# Side-chain edits in a minibinder against a PAS domain-containing protein

The target was a PAS domain-containing protein.

Target sequence: MSNPEWLADAICFVERPAIASDMIAGVERRWEALKGGRSFPSRQDIDPFLFQPWLPYISIVELKDEPFRVFYRLVGTEVARFGQEDFSYKWLSETGWEPELKAANLEIYRRLRERRVPQFGLSRIEWEGQSDRVFEWGVFPLSNDGEAVSHCLSVDDFRSIAPRQSPLG

Starting binder sequence: MSEGPGGSIYSDESLIQIVYMRILFEELYDEENEDSEPNLPPWEEFRALIYADGFPFLRAKVAELDAEAARVNAEAARRR

Folding the sequences together gives this model.
């Protein structure tokens, strides 16, 4: 596989230093504290009071096998609002997204499971007729057995949605 | 942002969202995909119920969240 910058012209992985979001930084700090010396927190370690300021932007996603597929167990109210679809309690395959976008979104979770460390990125969103808008996101691995990444703690910083100038540009 | 009695910095809308998300998390701990239909109505319906007559429930839940935060923070400080 080549190293495309943008999957489906919509999703781009970035390294942590490219993330400016205070929301993502806060979620990261809570995830790190909950993990402690383990490789991952469990899903049950994710106490929503510890993430209270960010809850509307947080999702919990379940990763399933045979075949690899993704279930949106819990979707933040702002995530659903900006996504213009409430996909809570739906498989990713059941969303209204185009097949290429579904595949790109699935790749986020496949990469999280393979890399076993947080992943960060940018996503394009068309909002109020503007197609150059971008928001930052982070996904954090969770494990119920301490070995396999079984869940994902996701944060989508829709407060960062705005036309975005390149930091180097 | 408005401040309610007790010094909350969350607006009514934000508090409703936070409580809704907290309840969804509590149901997440029941853990069965086959049994995972929420007992909670969809967000827009829940929101409407709170605005209609659910603010006493909301205030009670906020108090519960504050008390839980105090317990968890105190416990974490002792363990470190």
């Amino acid at each position: 596989m080549s190293n495309p910058e943008w999957l489906a012209d919509a999703i781009c992985f970035v390294e942590r230093p490219a993330i400016a979001s205070d929301m993502i930084a806060g979620v990261e700090r809570r995830w790190e504290a909950l993990k402690g010396g383990r490789s991952f927190p469990s899903r049950q370690d994710i106490d929503p009071f510890l993430f209270q300021p960010w809850l509307p932007y947080i999702s919990i996603v379940e990763l399933k096998d045979e075949p690899f597929r993704v279930f949106y167990r819990l979707v933040g109210t702002e995530v659903a609002r900006f996504g213009q679809e409430d996909f809570s309690y739906k498989w990713l395959s059941e969303t209204g997204w185009e097949p290429e976008l579904k595949a790109a979104n699935l790749e986020i979770y496949r990469r999280l499971r393979e890399r076993r460390v947080p992943q960060f990125g940018l996503s394009r969103i068309e909002w109020e007729g503007q197609s150059d808008r971008v928001f930052e996101w982070g996904v954090f691995p969770l494990s119920n057995d301490g070995e396999a990444v079984s869940h994902c703690l996701s944060v989508d910083d829709f407060r960062s949605i705005a036309p975005r100038q390149s930091p180097l540009g | 942002m408005s401040e309610g009695p007790g010094g909350s910095i969350y607006s009514d809308e934000s508090l409703i969202q936070i409580v809704y998300m907290r309840i969804l998390f509590e149901e997440l701990y029941d853990e069965e995909n086959e049994d995972s239909e929420p007992n909670l109505p969809p967000w827009e319906e829940f929101r409407a119920l709170i605005y209609a007559d659910g603010f006493p429930f909301l205030r009670a839940k906020v108090a519960e969240l504050d008390a839980e935060a105090a317990r968890v923070n105190a416990e974490a400080a002792r363990r470190r």

Every structure and binding outcome described here was computed rather than measured.

## 1. L28S and E31A

Applied to the starting binder, the initial reference, L28S and E31A were predicted to be highly detrimental to binding. Binder L28 had rested against target R43, I60 and R73, while binder E31 hydrogen-bonded to target Q44. The variant could not be placed reliably, plausibly because the shorter side chains gave up these interactions.

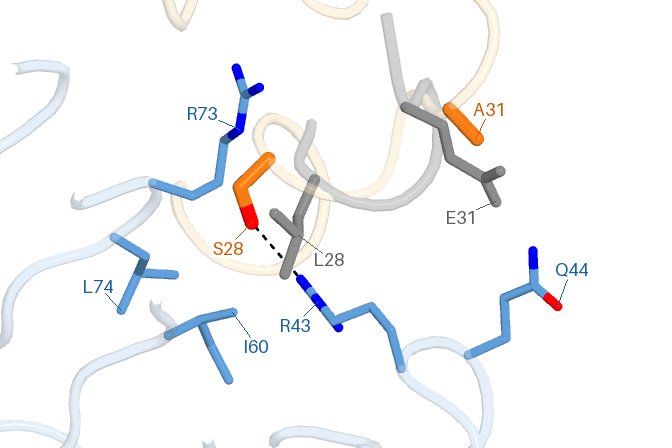
L28S and E31A near target R43, Q44, I60 and R73, with old side chains gray, new ones orange and target residues blue. Throughout, dashed lines are the polar contacts of just the one model drawn; the description keeps to bonds found in a majority of the models.

## 2. F25L and Y29S

Modelled with the target, the F25L and Y29S variant seemed a far weaker binder, with no dependable binding position. In helix 1, F25 had touched target P48, L55, I60 and L74, and binder Y29 had hydrogen-bonded to the target's I46 backbone. Leucine probably covered less of that hydrophobic patch, and serine lacks tyrosine's reach.

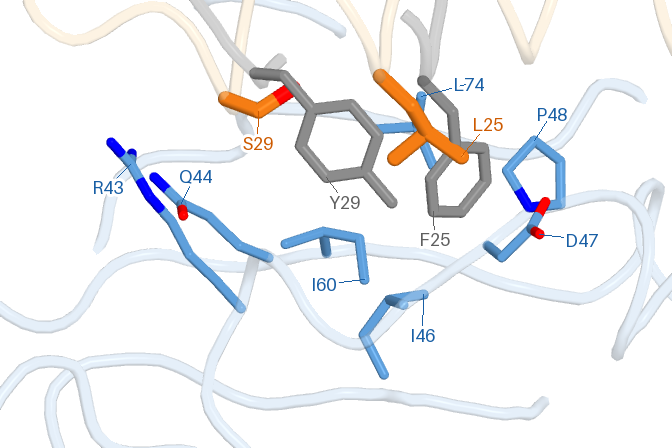
F25L and Y29S near target Q44, I46, P48, I60 and L74.

## 3. Q17E and E31A

On this prediction, Q17E and E31A would make binding much weaker. Binder Q17, in helix 1, had lain against target P56 and hydrogen-bonded to target T77. Glutamate lacks glutamine's hydrogen-bond donor, and alanine cannot keep the loop's side-chain bond to target Q44. Either might explain why no convincing complex emerged.

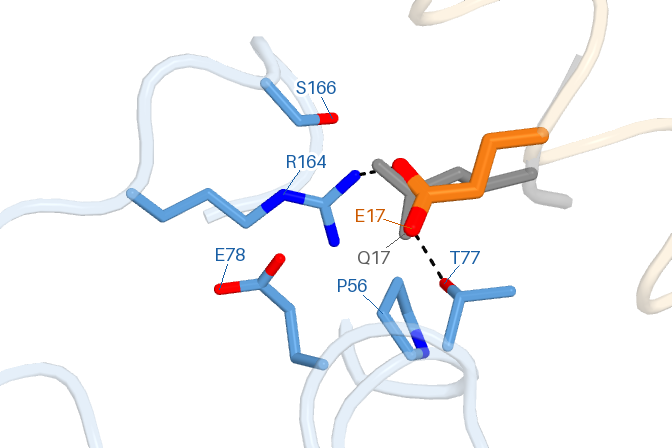
Q17E near target P56, T77 and E78.

## 4. R22L and S36P

With R22L and S36P, predicted affinity sank far below the reference, and the binder's placement became uncertain. Binder R22 had met target P48, while the backbone of loop residue S36 hydrogen-bonded to target Y89. Proline may have distorted that loop, although this step did not separate the edits.

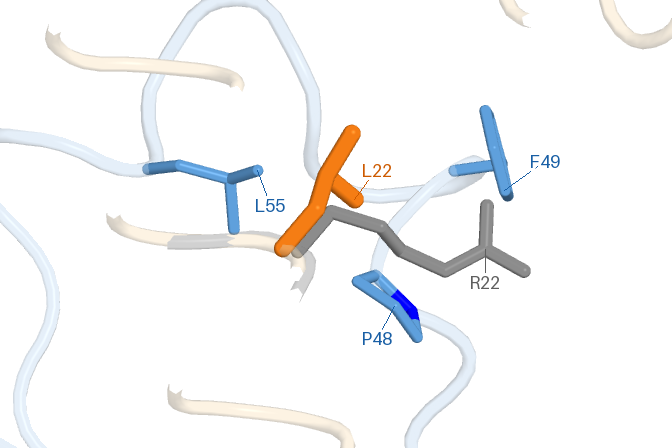
R22L near target P48, F49 and L55.

## 5. I18V and R80T

Together, I18V and R80T were predicted to harm binding severely. Valine kept isoleucine's contact with target Q52, and the binder's last residue made no stable contact in either form. Binder Q17 lost its packing against target T77, but the contacts hardly explained so large a decline.

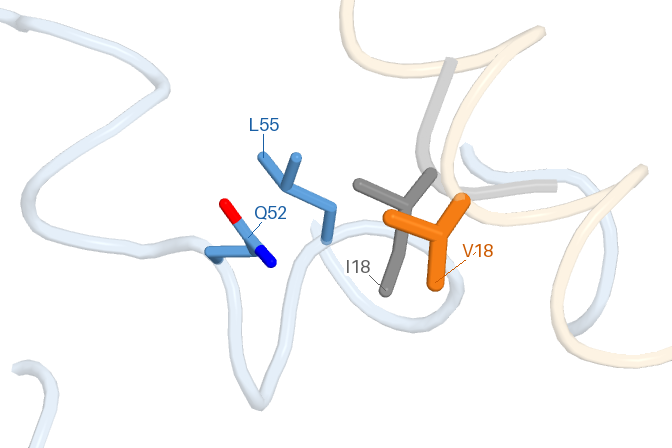
I18V near target Q52 and L55.

## 6. Q17F and A69V

The modelled Q17F and A69V variant appeared to bind far more weakly and had no trustworthy placement. Phenylalanine could not supply glutamine's hydrogen bond to target T77, a likely cost. The effect of enlarging A69, which had touched target F49 from helix 3, remained unresolved.

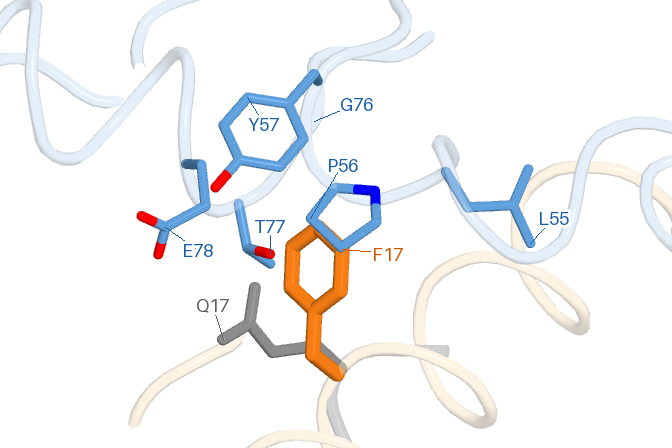
Q17F near target P56, T77 and E78, with the variant overlaid on the earlier design's pose.

## 7. S2W and R22H

By this prediction, S2W and R22H would strengthen binding, and the variant became the reference. Binder position 2 made no lasting contact before or after. Where arginine had met only target P48, histidine also reached target F49 and L55 and hydrogen-bonded to target Q52. Binder L65 and E68 also settled against target F49. A compact polar ring may suit this partly hydrophobic site, although R22H was not tested alone.

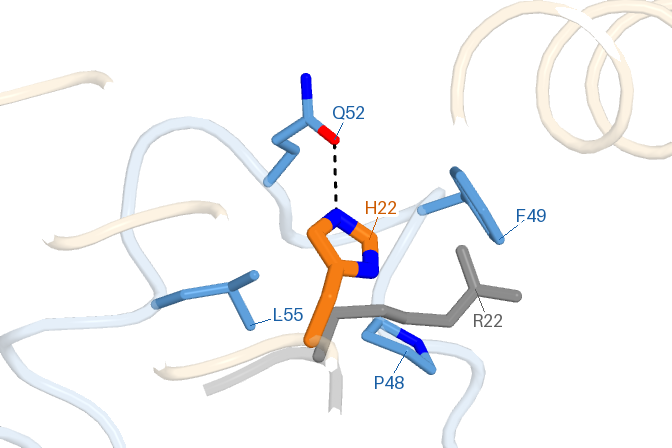
R22H near target P48, F49, Q52 and L55.

## 8. I18F and F25R

The computed affinity of the I18F and F25R variant fell far below the reference, leaving no reliable complex. Arginine would bring a charge to the hydrophobic patch around target L55, I60 and L74, probably a poor exchange for phenylalanine. The bulkier replacement for binder I18, beside target Q52, may also have contributed.

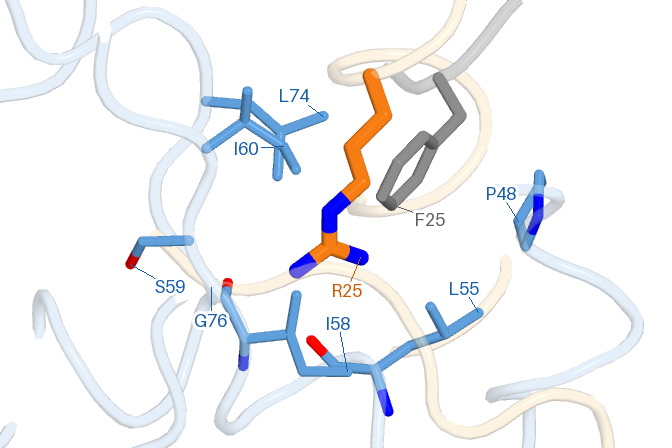
F25R near target P48, L55, I60 and L74, with the variant overlaid on the earlier design's pose.

## 9. S14E and W43F

Applied to the reference, S14E and W43F were predicted to benefit binding, and both were carried forward. Position 14 in helix 1 had no persistent target contact either way, while phenylalanine in helix 2 lay against target T77 as tryptophan had. These contacts did not explain the gain.

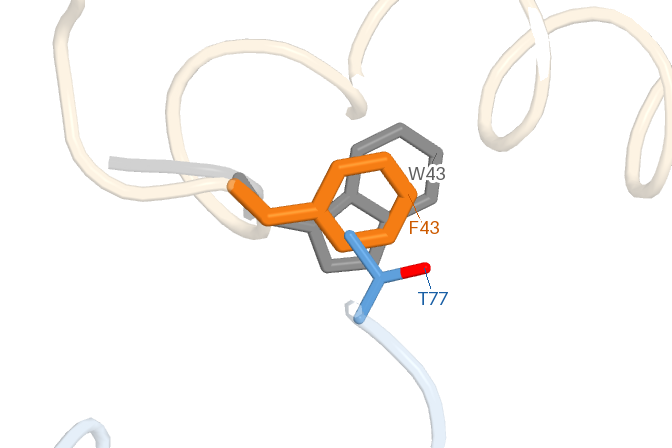
W43F beside target T77.

## 10. M21S and A69L

In the model, the M21S and A69L variant seemed a much weaker binder and could not be positioned with confidence. Binder M21 had extended from helix 1 to target L55, L74 and G76, a surface that small, polar serine probably left uncovered. Leucine's effect beside target F49 could not be separated.

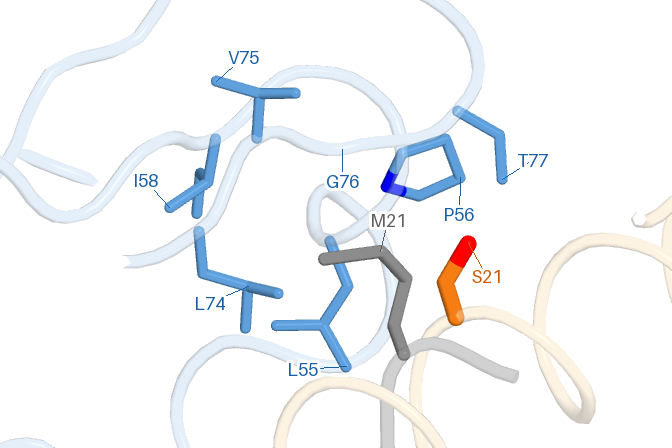
M21S near target L55, L74 and G76.

## 11. L28M and F43R

As predicted here, L28M and F43R would weaken binding greatly. Methionine kept leucine's contact with target I60 but exchanged target R73 for L74. Arginine still touched target T77, adding a salt bridge to target D86 and hydrogen bonds to target S88 and the backbone of V75 and G76. These polar interactions may not have repaid the cost of stripping water from a charge.

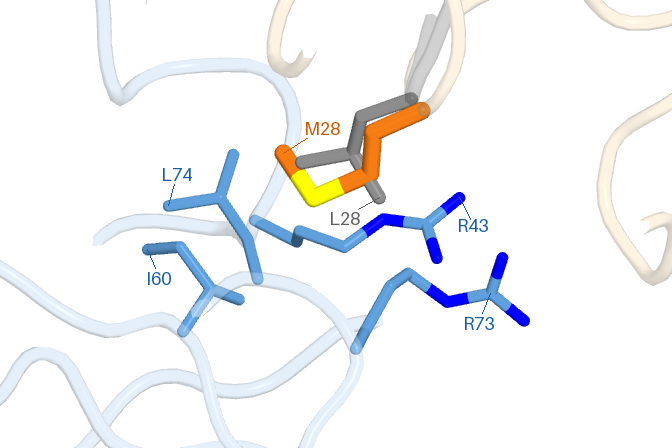
L28M near target I60, R73 and L74.

## 12. Q17K and L24Y

With Q17K and L24Y, expected affinity dropped far below the reference, and the binder sat differently. Glutamine's hydrogen bonds to target T77 and E78 gave way to lysine's bond to the target's V75 backbone and salt bridge to target D86. Binder position 24 left target L74 for target E62, R73 and H151. The new side chains perhaps fitted the original arrangement poorly.

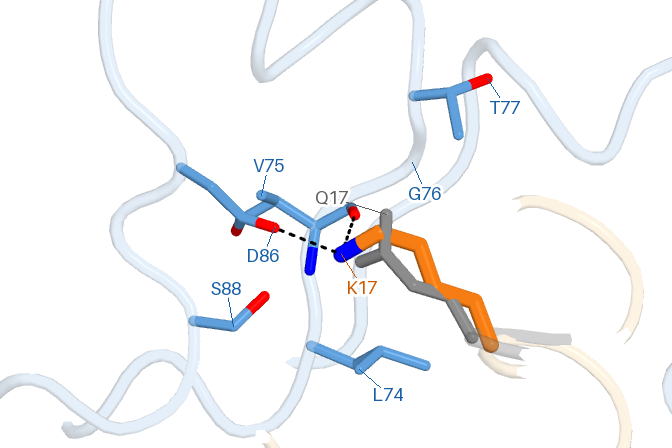
Q17K near target V75, T77 and D86, with the old binder overlaid on the new pose.

## 13. P38D and A69Y

P38D and A69Y were predicted to be roughly neutral for binding and were not retained. Aspartate lost proline's loop contact with target Y89, while tyrosine kept alanine's contact with target F49. Gains and losses elsewhere may have balanced. Position 69 apparently had room for a large side chain, so bulk there was an unlikely explanation for steps 6 and 10.

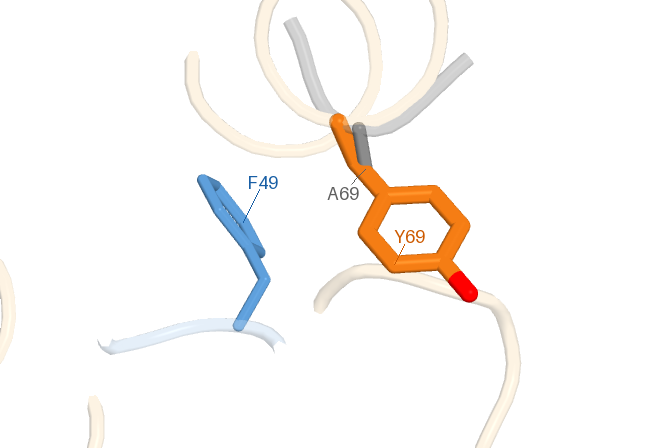
A69Y beside target F49.

## 14. W2S and V72R

Modelled in complex, the W2S and V72R variant seemed a stronger binder and became the reference. Valine in helix 3 had only grazed target D47, whereas arginine formed a salt bridge with it and lay against target F49. The restored binder S2 also met target F49, and the backbone of binder E3 hydrogen-bonded to target Q52. Both charge pairing and a closer N-terminal loop may have helped.

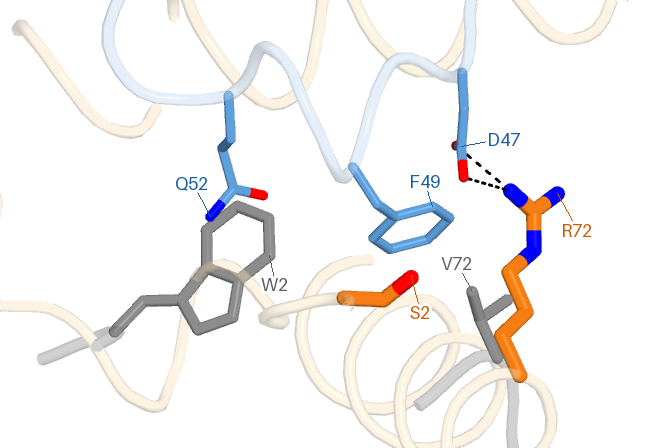
V72R and W2S near target D47, F49 and Q52.

## 15. F43K and R72F

On this prediction, F43K and R72F would make binding far weaker. Lysine kept the contact with target T77. Binder F72 touched target D47 and L50 but could not retain the salt bridge, and binder E3 and P5 lost their hold on target Q52. These losses probably mattered, as might a positive charge at position 43, recalling step 11.

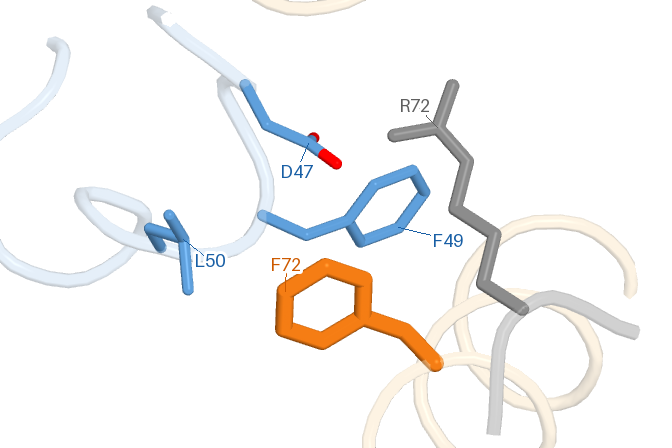
R72F near target D47, F49 and L50.

## 16. G7L and I9G

The predicted affinity of the G7L and I9G variant stayed about level with the reference, which was kept. In the binder's N-terminal loop, L7 gained a contact with target Q52 while binder E3 and P5 lost theirs, suggesting an even exchange. Position 9 made no stable contact with either side chain.

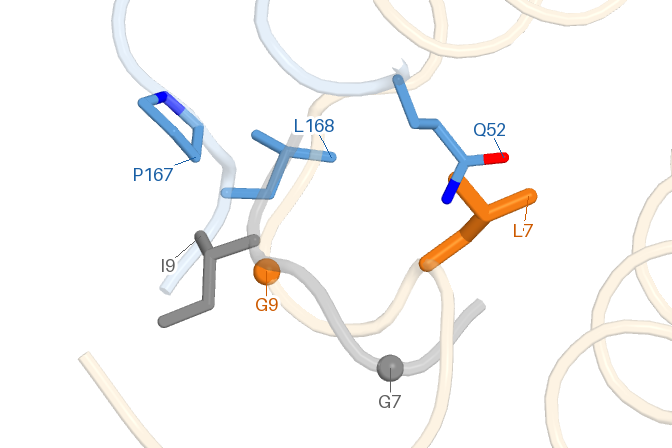
G7L and I9G with target Q52, P167 and L168, the old binder overlaid on the new pose.

## The best design and the target's preferences

The best design came from step 14 and differed from the start by S14E, R22H, W43F and V72R. It was predicted to bind far better, through a confidently modelled interface.

Final binder sequence: MSEGPGGSIYSDEELIQIVYMHILFEELYDEENEDSEPNLPPFEEFRALIYADGFPFLRAKVAELDAEAARRNAEAARRR

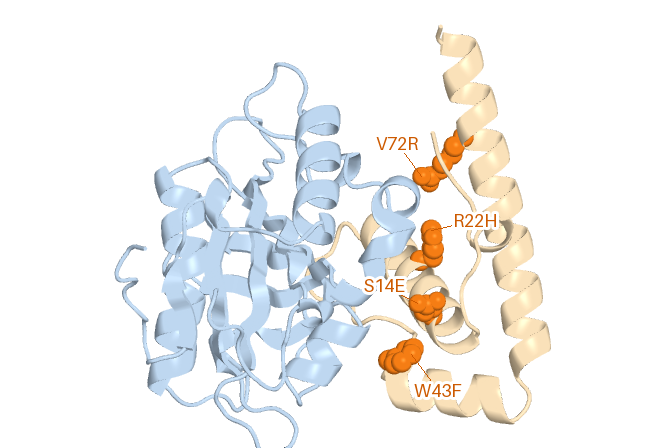
The final complex, with the target pale blue, the binder pale orange and side chains differing from the start as orange spheres.

Because edits came in pairs, preferences at single positions remained inferences. The predictions favored a hydrophobic face on helix 1, with binder M21, L24, F25 and L28 covering the patch around target P48, L55, I60 and L74. Around it they favored uncharged hydrogen-bonding side chains: binder Q17 for target T77 and E78, binder H22 for target Q52, and binder Y29 for the target's I46 backbone.

Beyond that helix, they favored phenylalanine at binder position 43 against target T77, and arginine at 72 beside target D47 and F49, with the loop around binder S36 bonding to target Y89. They argued against shrinking or charging the hydrophobic face, replacing binder Q17, shortening binder I18, and placing proline at 36 or a positive charge at 43.